The target was D-alanine--poly(phosphoribitol) ligase subunit 2 from Pseudonocardia: MNHVGAPSESVEARVRGIVEDLLTVSVVSVDVDLVDTGLLDSLALVTIIGGMEDEFGCELPLEEFDPSDFRTITGIAAFVQRVGVAEALPSAAADA

The starting binder was an antibody Fv: VH: DVQLQESGPGLVKPSQSLSLTCTVTGYSITSEYNWNWIRQFPGNELEWMGYISRRGRAYYNPSLKSRISITRDTSKNQFFLQLNPVTTEDTATYYCARIVVVDDDHEYWGQGTLVTVSA VL: DIKMTQSPSLMSASPGEKVTMTCSASSSRSAVYWYQQKPRSSPKPWIYLASNLESGVPARFSGSGSGTSYSLTISSMEAEDAATYYCQQPYIMTITFGAGTKLEIK

Modelled complex:
């Protein structure tokens, strides 16, 4: 098994990595408004959702999705933690 | 100081493989940023070829996807370009670069290396 | 597919003239970057996120734009500003450069 991130890497750090990889940008502050900067549109959002599902090994419940959650890396990470905890996401994705 | 330096053969025959190395000093390629290959044709047109991320995932220009491979050796802090097979249309100056940074003063380009593809 | 169209491909300006060149993107919600390149040199980072000057870039330069239309402006041309300027846009695991605007001193 490839441990892509460090065992202690936070959900926020993993989300940042996914967002930067998929949006082809670097050094994105976790509070930058991805919509206002022109980095995120609806297609990019769908791509990021898919990347998150791949990274965290689960389907994200899109019915709980609020577009405002995805304006920042912080918001995306909070969403993942909220839905991951609610779905008992205890797997290898969790830091030990 | 962060520096990127391209190295590799300057002359390659058609139908063979082009292999280049980017050596990075002053910063770890596993810490942050995407690490890019860009080439500039004799008419000065720039073409982004692809990058390898800090996580080691490679992403490629669709026009090159069947011919390109970008890899790295983290122990030497190097990343590599392979383009196979090449034609004379691949004659260009090849740059490695750390670009598309959403903050100031963190972008760097290598000096570039001319690769000529000729029989 | 992202397409970047730069205009004009070639222009000249006298010292002191205001210079404006444009970059049109095919996507309306894109970050835009500008690079300056002189002969025998690699491109230099110049403007990031459409309007932010890299450190060391003279204050006579500015970038502006939104949506699909972006511009680089030099308020008063100096001889050292003669160069080729490229715009660039990242999008969904791709990066696209414009064809460049070559700026010459009259």

The site covered a helical stretch of the target from Arg16 to Leu23, the loop that follows it, and a neighboring patch from Leu39 to Ala44. VH faced the charged Arg16, Glu20 and Asp21, while its CDR-H3 paired backbone to backbone with target Ser26. VL lay against target Leu22, Leu39, Asp41, Leu43 and Ala44.

All structures and binding effects described here were computed, and none was measured. Residues are numbered sequentially along each chain, not by an antibody scheme. Binder residues carry the label VH or VL, and unlabeled residues belong to the target.

## Mutant 1: VH Y33F/N34Y/Y51T

The starting design served as the current lead. VH Tyr33 rested on Ser26, VH Asn34 made a backbone hydrogen bond to that serine, and VH Tyr51 touched Thr24 while hydrogen bonding to the Asp21 backbone.

Predicted affinity decreased sharply, and the mutant could not be placed reliably on the target. Enlarging one side chain while shrinking another may have distorted the binding surface, but no single edit could be blamed.

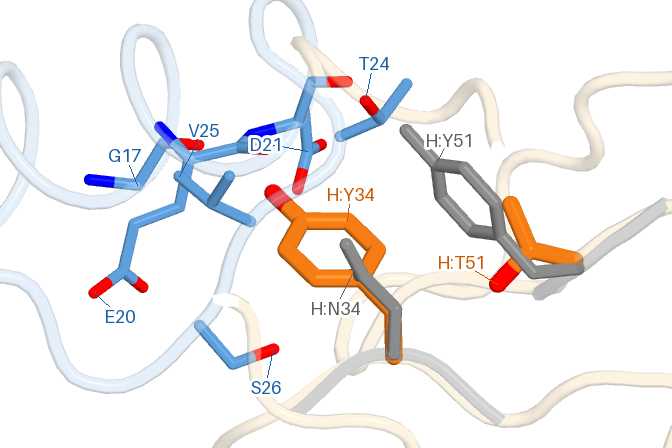
VH N34Y/Y51T is overlaid on the earlier pose near Asp21, Thr24 and Ser26, with old side chains gray, new ones orange and target residues blue. The close-ups each come from a single predicted structure, whose polar contacts are dashed; the text counts only contacts that most of the models share.

## Mutant 2: VL M93F/T94S

In CDR-L3, VL Met93 lay against Leu22 and shared a backbone hydrogen bond with it. VL Thr94 only grazed Thr24.

The pair caused a large decrease in predicted affinity and left no dependable pose. A rigid ring may fit poorly where flexible methionine sat, although the serine could also have contributed.

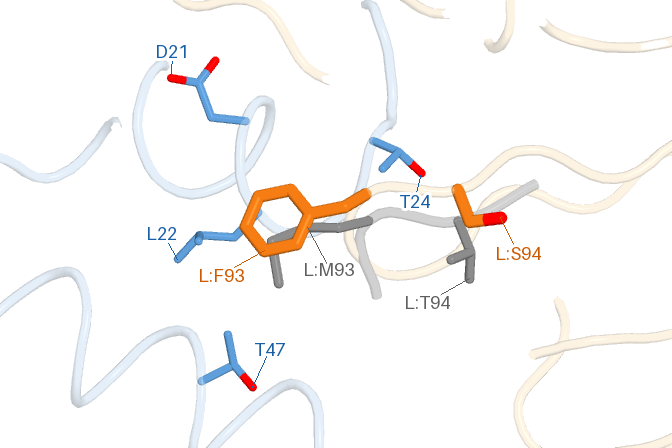
VL M93F/T94S is shown with Asp21, Leu22, Thr24 and Thr47.

## Mutant 3: VH Y59I

VH Tyr59, in CDR-H2, rested against Asp21.

Predicted affinity increased, and this mutant became the current lead. VH Ile59 hardly reached Asp21, but VH Arg57 gained a salt bridge to it, and VL Ile92 gained contact with Thr47. VH Tyr51 and VH Ser53 lost their hydrogen bonds to Asp21. Removing the ring probably let the arginine approach the carboxylate, so the benefit seemed indirect.

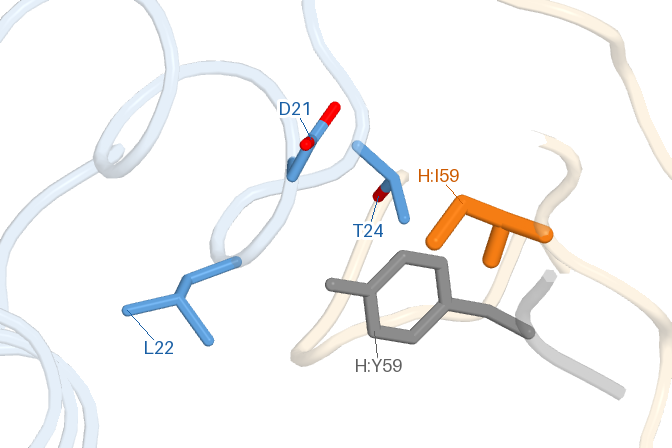
VH Y59I is shown with Asp21, Leu22 and Thr24.

## Mutant 4: VH Y33N

In the current lead, the VH Tyr33 ring of CDR-H1 covered Ser26 and Val28.

With asparagine there, predicted affinity decreased. VH Asn33 hydrogen bonded to Glu20 and made a backbone bond to Ser26, and VH Tyr51 recovered its bond to the Asp21 backbone. These polar links, which must compete with water, apparently did not repay the lost ring packing.

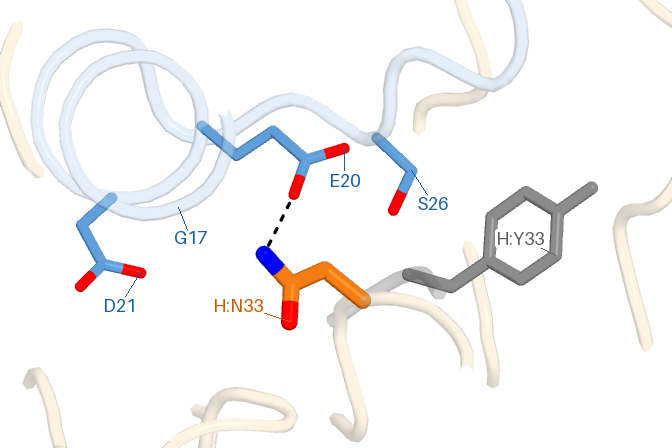
VH Y33N is shown near Glu20, Asp21 and Ser26, with the old binder overlaid on the new pose.

## Mutant 5: VH R55N

VH Arg55, in CDR-H2, made only glancing contact with Glu9 and Gly17.

Predicted affinity stayed about the same, and the edit was not kept. VH Asn55 formed a hydrogen bond to Glu9. A positive charge therefore seemed dispensable here.

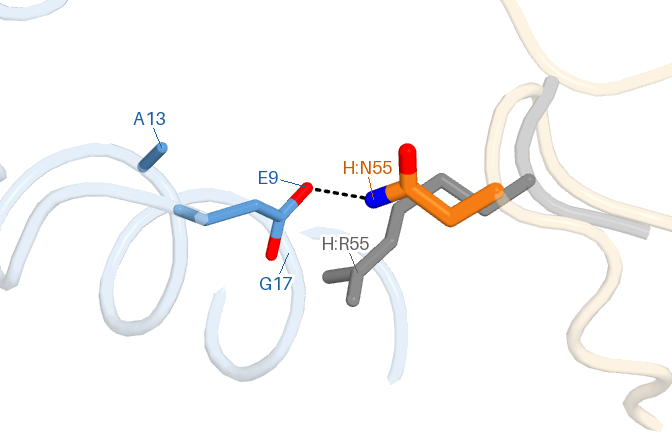
VH R55N is shown with Glu9, Ala13 and Gly17.

## Mutant 6: VH Y51R

VH Tyr51 sat against Thr24, close to the acidic Asp21.

A steep decrease in predicted affinity followed. VH Arg51 did form a salt bridge and a backbone hydrogen bond with Asp21, but the Thr24 packing disappeared, as did a salt bridge from VH Arg54 to Glu20. Another cation may have crowded a loop already rich in arginine while displacing a useful ring.

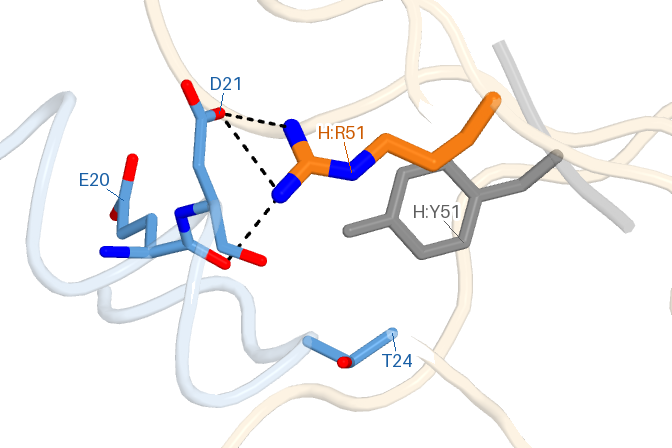
VH Y51R is shown with Glu20, Asp21 and Thr24.

## Mutant 7: VH Y33L/V101S

VH Tyr33 lay over Ser26 and Val28, whereas VH Val101, in CDR-H3, just brushed Ser26.

This combination decreased predicted affinity. Both new side chains made only marginal contact with Ser26, and the packing on Val28 was gone. The effects could not be separated, but together with mutant 4 the result suggested that the broad ring at VH position 33 was useful.

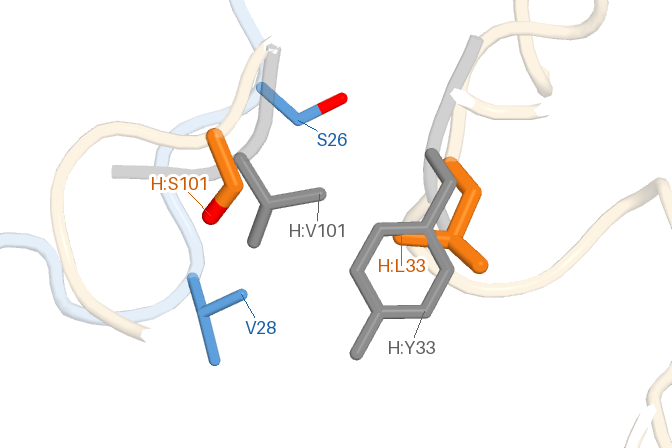
VH Y33L/V101S is shown with Ser26 and Val28.

## Mutant 8: VL A31L/I92S

VL Ala31, in CDR-L1, touched Leu39. VL Ile92, in CDR-L3, fitted against the helix bearing Ala44 and Thr47.

Predicted affinity decreased greatly. VL Leu31 spread over Thr37, Gly38 and Leu39, but VL Ser92 no longer packed on the helix. VL Arg29 also lost Leu39, and VH Tyr51 lost Thr24. Either the missing nonpolar contact or displacement by the larger leucine could have been responsible.

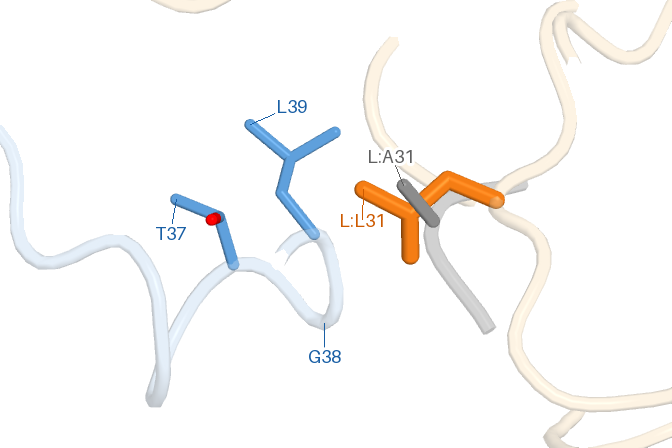
VL A31L is shown with Thr37, Gly38 and Leu39.

## Mutant 9: VH V102Y

VH Val102 supplied part of the backbone pairing between CDR-H3 and Ser26.

Tyrosine brought a decrease in predicted affinity. Yet the backbone bond survived, the ring reached Val27, Val32 and Thr37, and VL Met93 gained a backbone hydrogen bond to Thr24. The contacts did not explain this result.

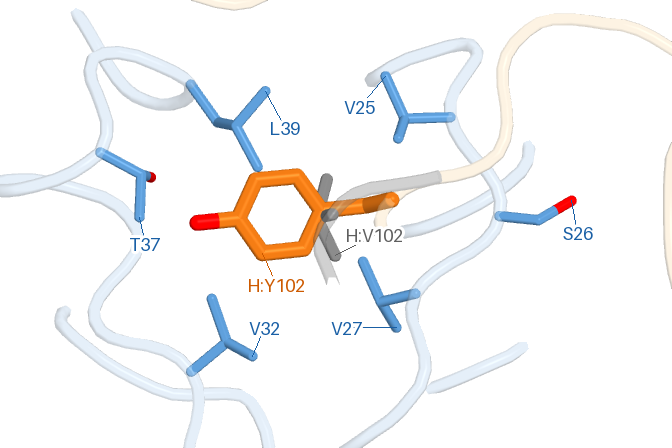
VH V102Y is shown with Ser26, Val27, Val32 and Thr37.

## Mutant 10: VL M93G

VL Met93 met Leu22 through both its side chain and its backbone.

Removing the side chain left predicted affinity essentially unchanged, and the current lead was retained. VL Gly93 lost the packing but preserved the backbone hydrogen bond, suggesting that the main chain did the important work. If mutant 2 suffered at this position, added bulk was a likelier cause than the missing methionine.

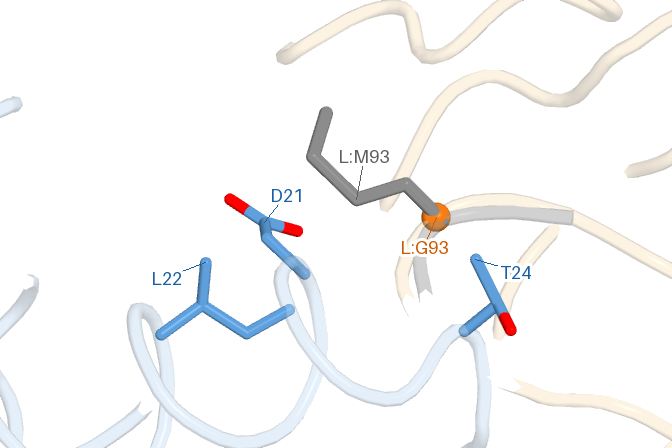
VL M93G is shown with Asp21, Leu22 and Thr24.

## Mutant 11: VH R54Y with VL R29N

VH Arg54 formed a salt bridge with Glu20 but also sat near the like-charged Arg16. VL Arg29 lay against Leu39 and hydrogen bonded to its backbone.

Predicted affinity increased, and both edits passed into the current lead. VH Tyr54 only skimmed Arg16 and Glu20, and VL Asn29 scarcely met Gly38. VH Glu32 also no longer sat close to Glu20. Relief of charge repulsion may have outweighed the lost contacts, though neither edit was tested alone.

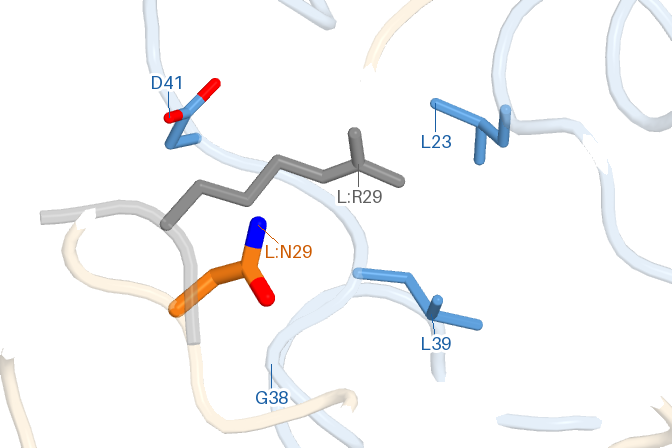
VL R29N is shown with Leu23, Gly38, Leu39 and Asp41.

## Mutant 12: VH R55Y

In the current lead, VH Arg55 now formed a salt bridge with Glu9 and rested on Gly17.

There was no appreciable change in predicted affinity, so arginine stayed. VH Tyr55 packed against and hydrogen bonded to Gly17 and Asp21. Elsewhere, contacts shifted, with VH Asn34 losing its bond to Ser26 and VL Ala31 leaving Leu39. Gains and losses probably balanced at this tolerant position.

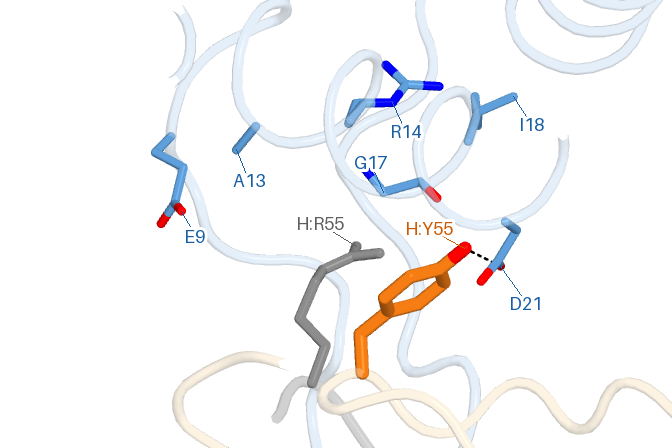
VH R55Y is shown with Glu9, Gly17 and Asp21.

## Mutant 13: VH R57K

VH Arg57 held the salt bridge to Asp21 that had appeared in mutant 3.

Predicted affinity held steady, and the edit was not carried forward. VH Lys57 made little contact with Asp21. Perhaps a nearby positive charge sufficed, or the bridge explained less of the earlier increase than it had seemed to.

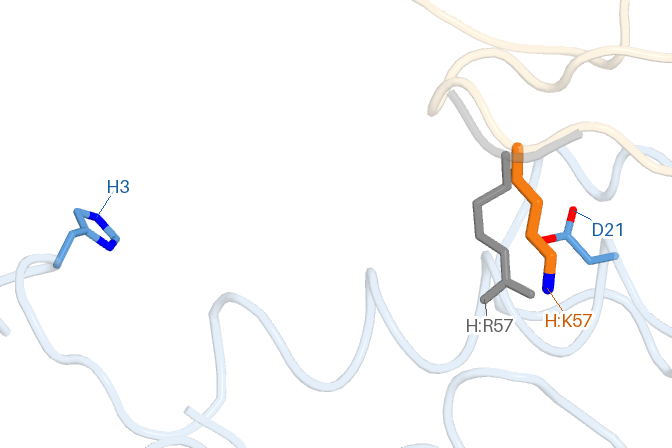
VH R57K is shown with His3 and Asp21.

## Mutant 14: VH V102I with VL S30I/I95Q

VH Val102 paired with the Ser26 backbone and packed against Val27 and Val32. VL Ser30 lightly touched Thr37 and Gly38, and VL Ile95 rested on Thr24.

The result was a large decrease in predicted affinity, with no trustworthy pose. Burying a polar glutamine beside Thr24 may have been costly, but either new isoleucine could also have caused crowding.

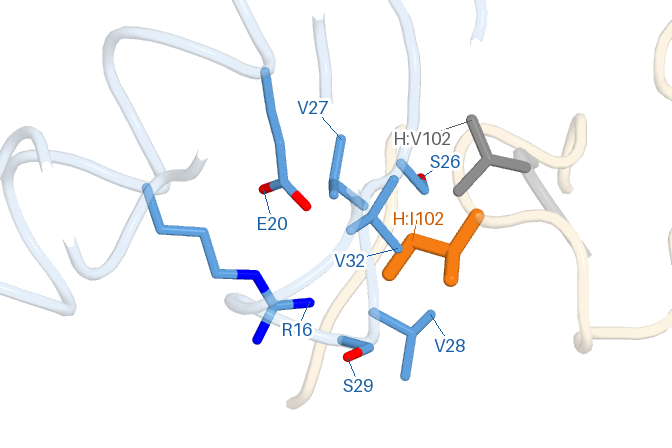
VH V102I is overlaid on the earlier pose near Ser26, Val27, Val28 and Val32.

## Mutant 15: VL I95F

This edit changed only VL Ile95, the CDR-L3 side chain against Thr24.

Predicted affinity decreased markedly. VL Phe95 barely reached Thr24, and both VH Val100 and VH Val102 lost their backbone bonds to Ser26. VH Val101 replaced VH Val100 against Val25, and VL Tyr91 gained a backbone bond to Thr24. The ring probably pushed the target loop out of register with CDR-H3.

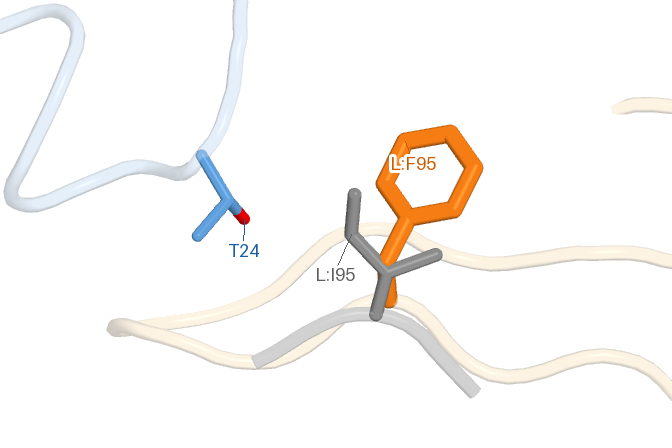
VL I95F is shown with Thr24.

## Mutant 16: VH E32D/V101I with VL E54A

VH Glu32 formed a salt bridge with Arg16, and VH Val101 grazed Ser26 and Val28. VL Glu54, in CDR-L2, had no consistent target contact.

Together these edits increased predicted affinity and were kept. VH Asp32 preserved the bridge despite lying near Glu20, VH Ile101 still touched only lightly, and VL Ala54 remained out of contact. VH Val102 gained Thr37, and VH Asp103 settled against Val27 and Val32. Better seating of CDR-H3 was a plausible reason, but no individual edit could be credited.

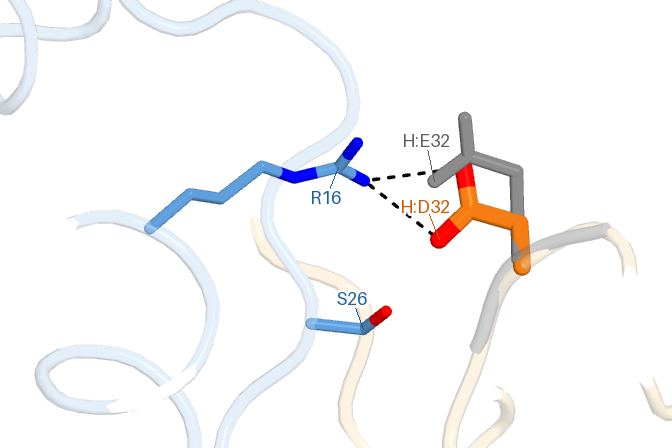
VH E32D is shown with Arg16 and Ser26.

## The best design

Mutant 16 was the best design, carrying VH E32D/R54Y/Y59I/V101I and VL R29N/E54A. Its predicted affinity was far higher than that of the starting design, and its interface was modelled with confidence.

Its sequence was: VH: DVQLQESGPGLVKPSQSLSLTCTVTGYSITSDYNWNWIRQFPGNELEWMGYISYRGRAIYNPSLKSRISITRDTSKNQFFLQLNPVTTEDTATYYCARIVIVDDDHEYWGQGTLVTVSA VL: DIKMTQSPSLMSASPGEKVTMTCSASSSNSAVYWYQQKPRSSPKPWIYLASNLASGVPARFSGSGSGTSYSLTISSMEAEDAATYYCQQPYIMTITFGAGTKLEIK

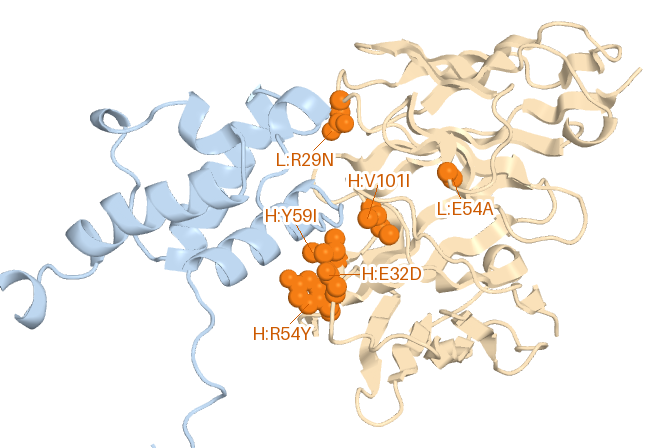
The whole final complex is shown with the target pale blue, the binder pale orange and side chains that differ from the start as orange spheres.

## What the predictions favored

The predictions favored a binder that held the target loop from Thr24 to Val28 in register. VH Val100 and VH Val102 paired with the Ser26 backbone and offered compact nonpolar side chains to Val25 and Val27. Thr24 suited the branched VL Ile95 and the ring of VH Tyr51, and tyrosine fared best at VH position 33. Leu22 seemed to need mainly a backbone partner at VL position 93. VL Ala31 on Leu39 and VL Ile92 on Ala44 and Thr47 supplied further packing, although their roles were not tested separately.

On the charged helix, the favored arrangement placed an acid at VH position 32 opposite Arg16, and a cation at VH position 57 near Asp21, with isoleucine rather than tyrosine at VH position 59. The best design was neutral at VH position 54, while VH position 55 accepted arginine, asparagine or tyrosine.

The predictions argued against large rings at VL position 95 or VH position 102, against arginine at VH position 51, and against trading the packing of the VH tyrosines at 33 and 51 for additional polar contacts.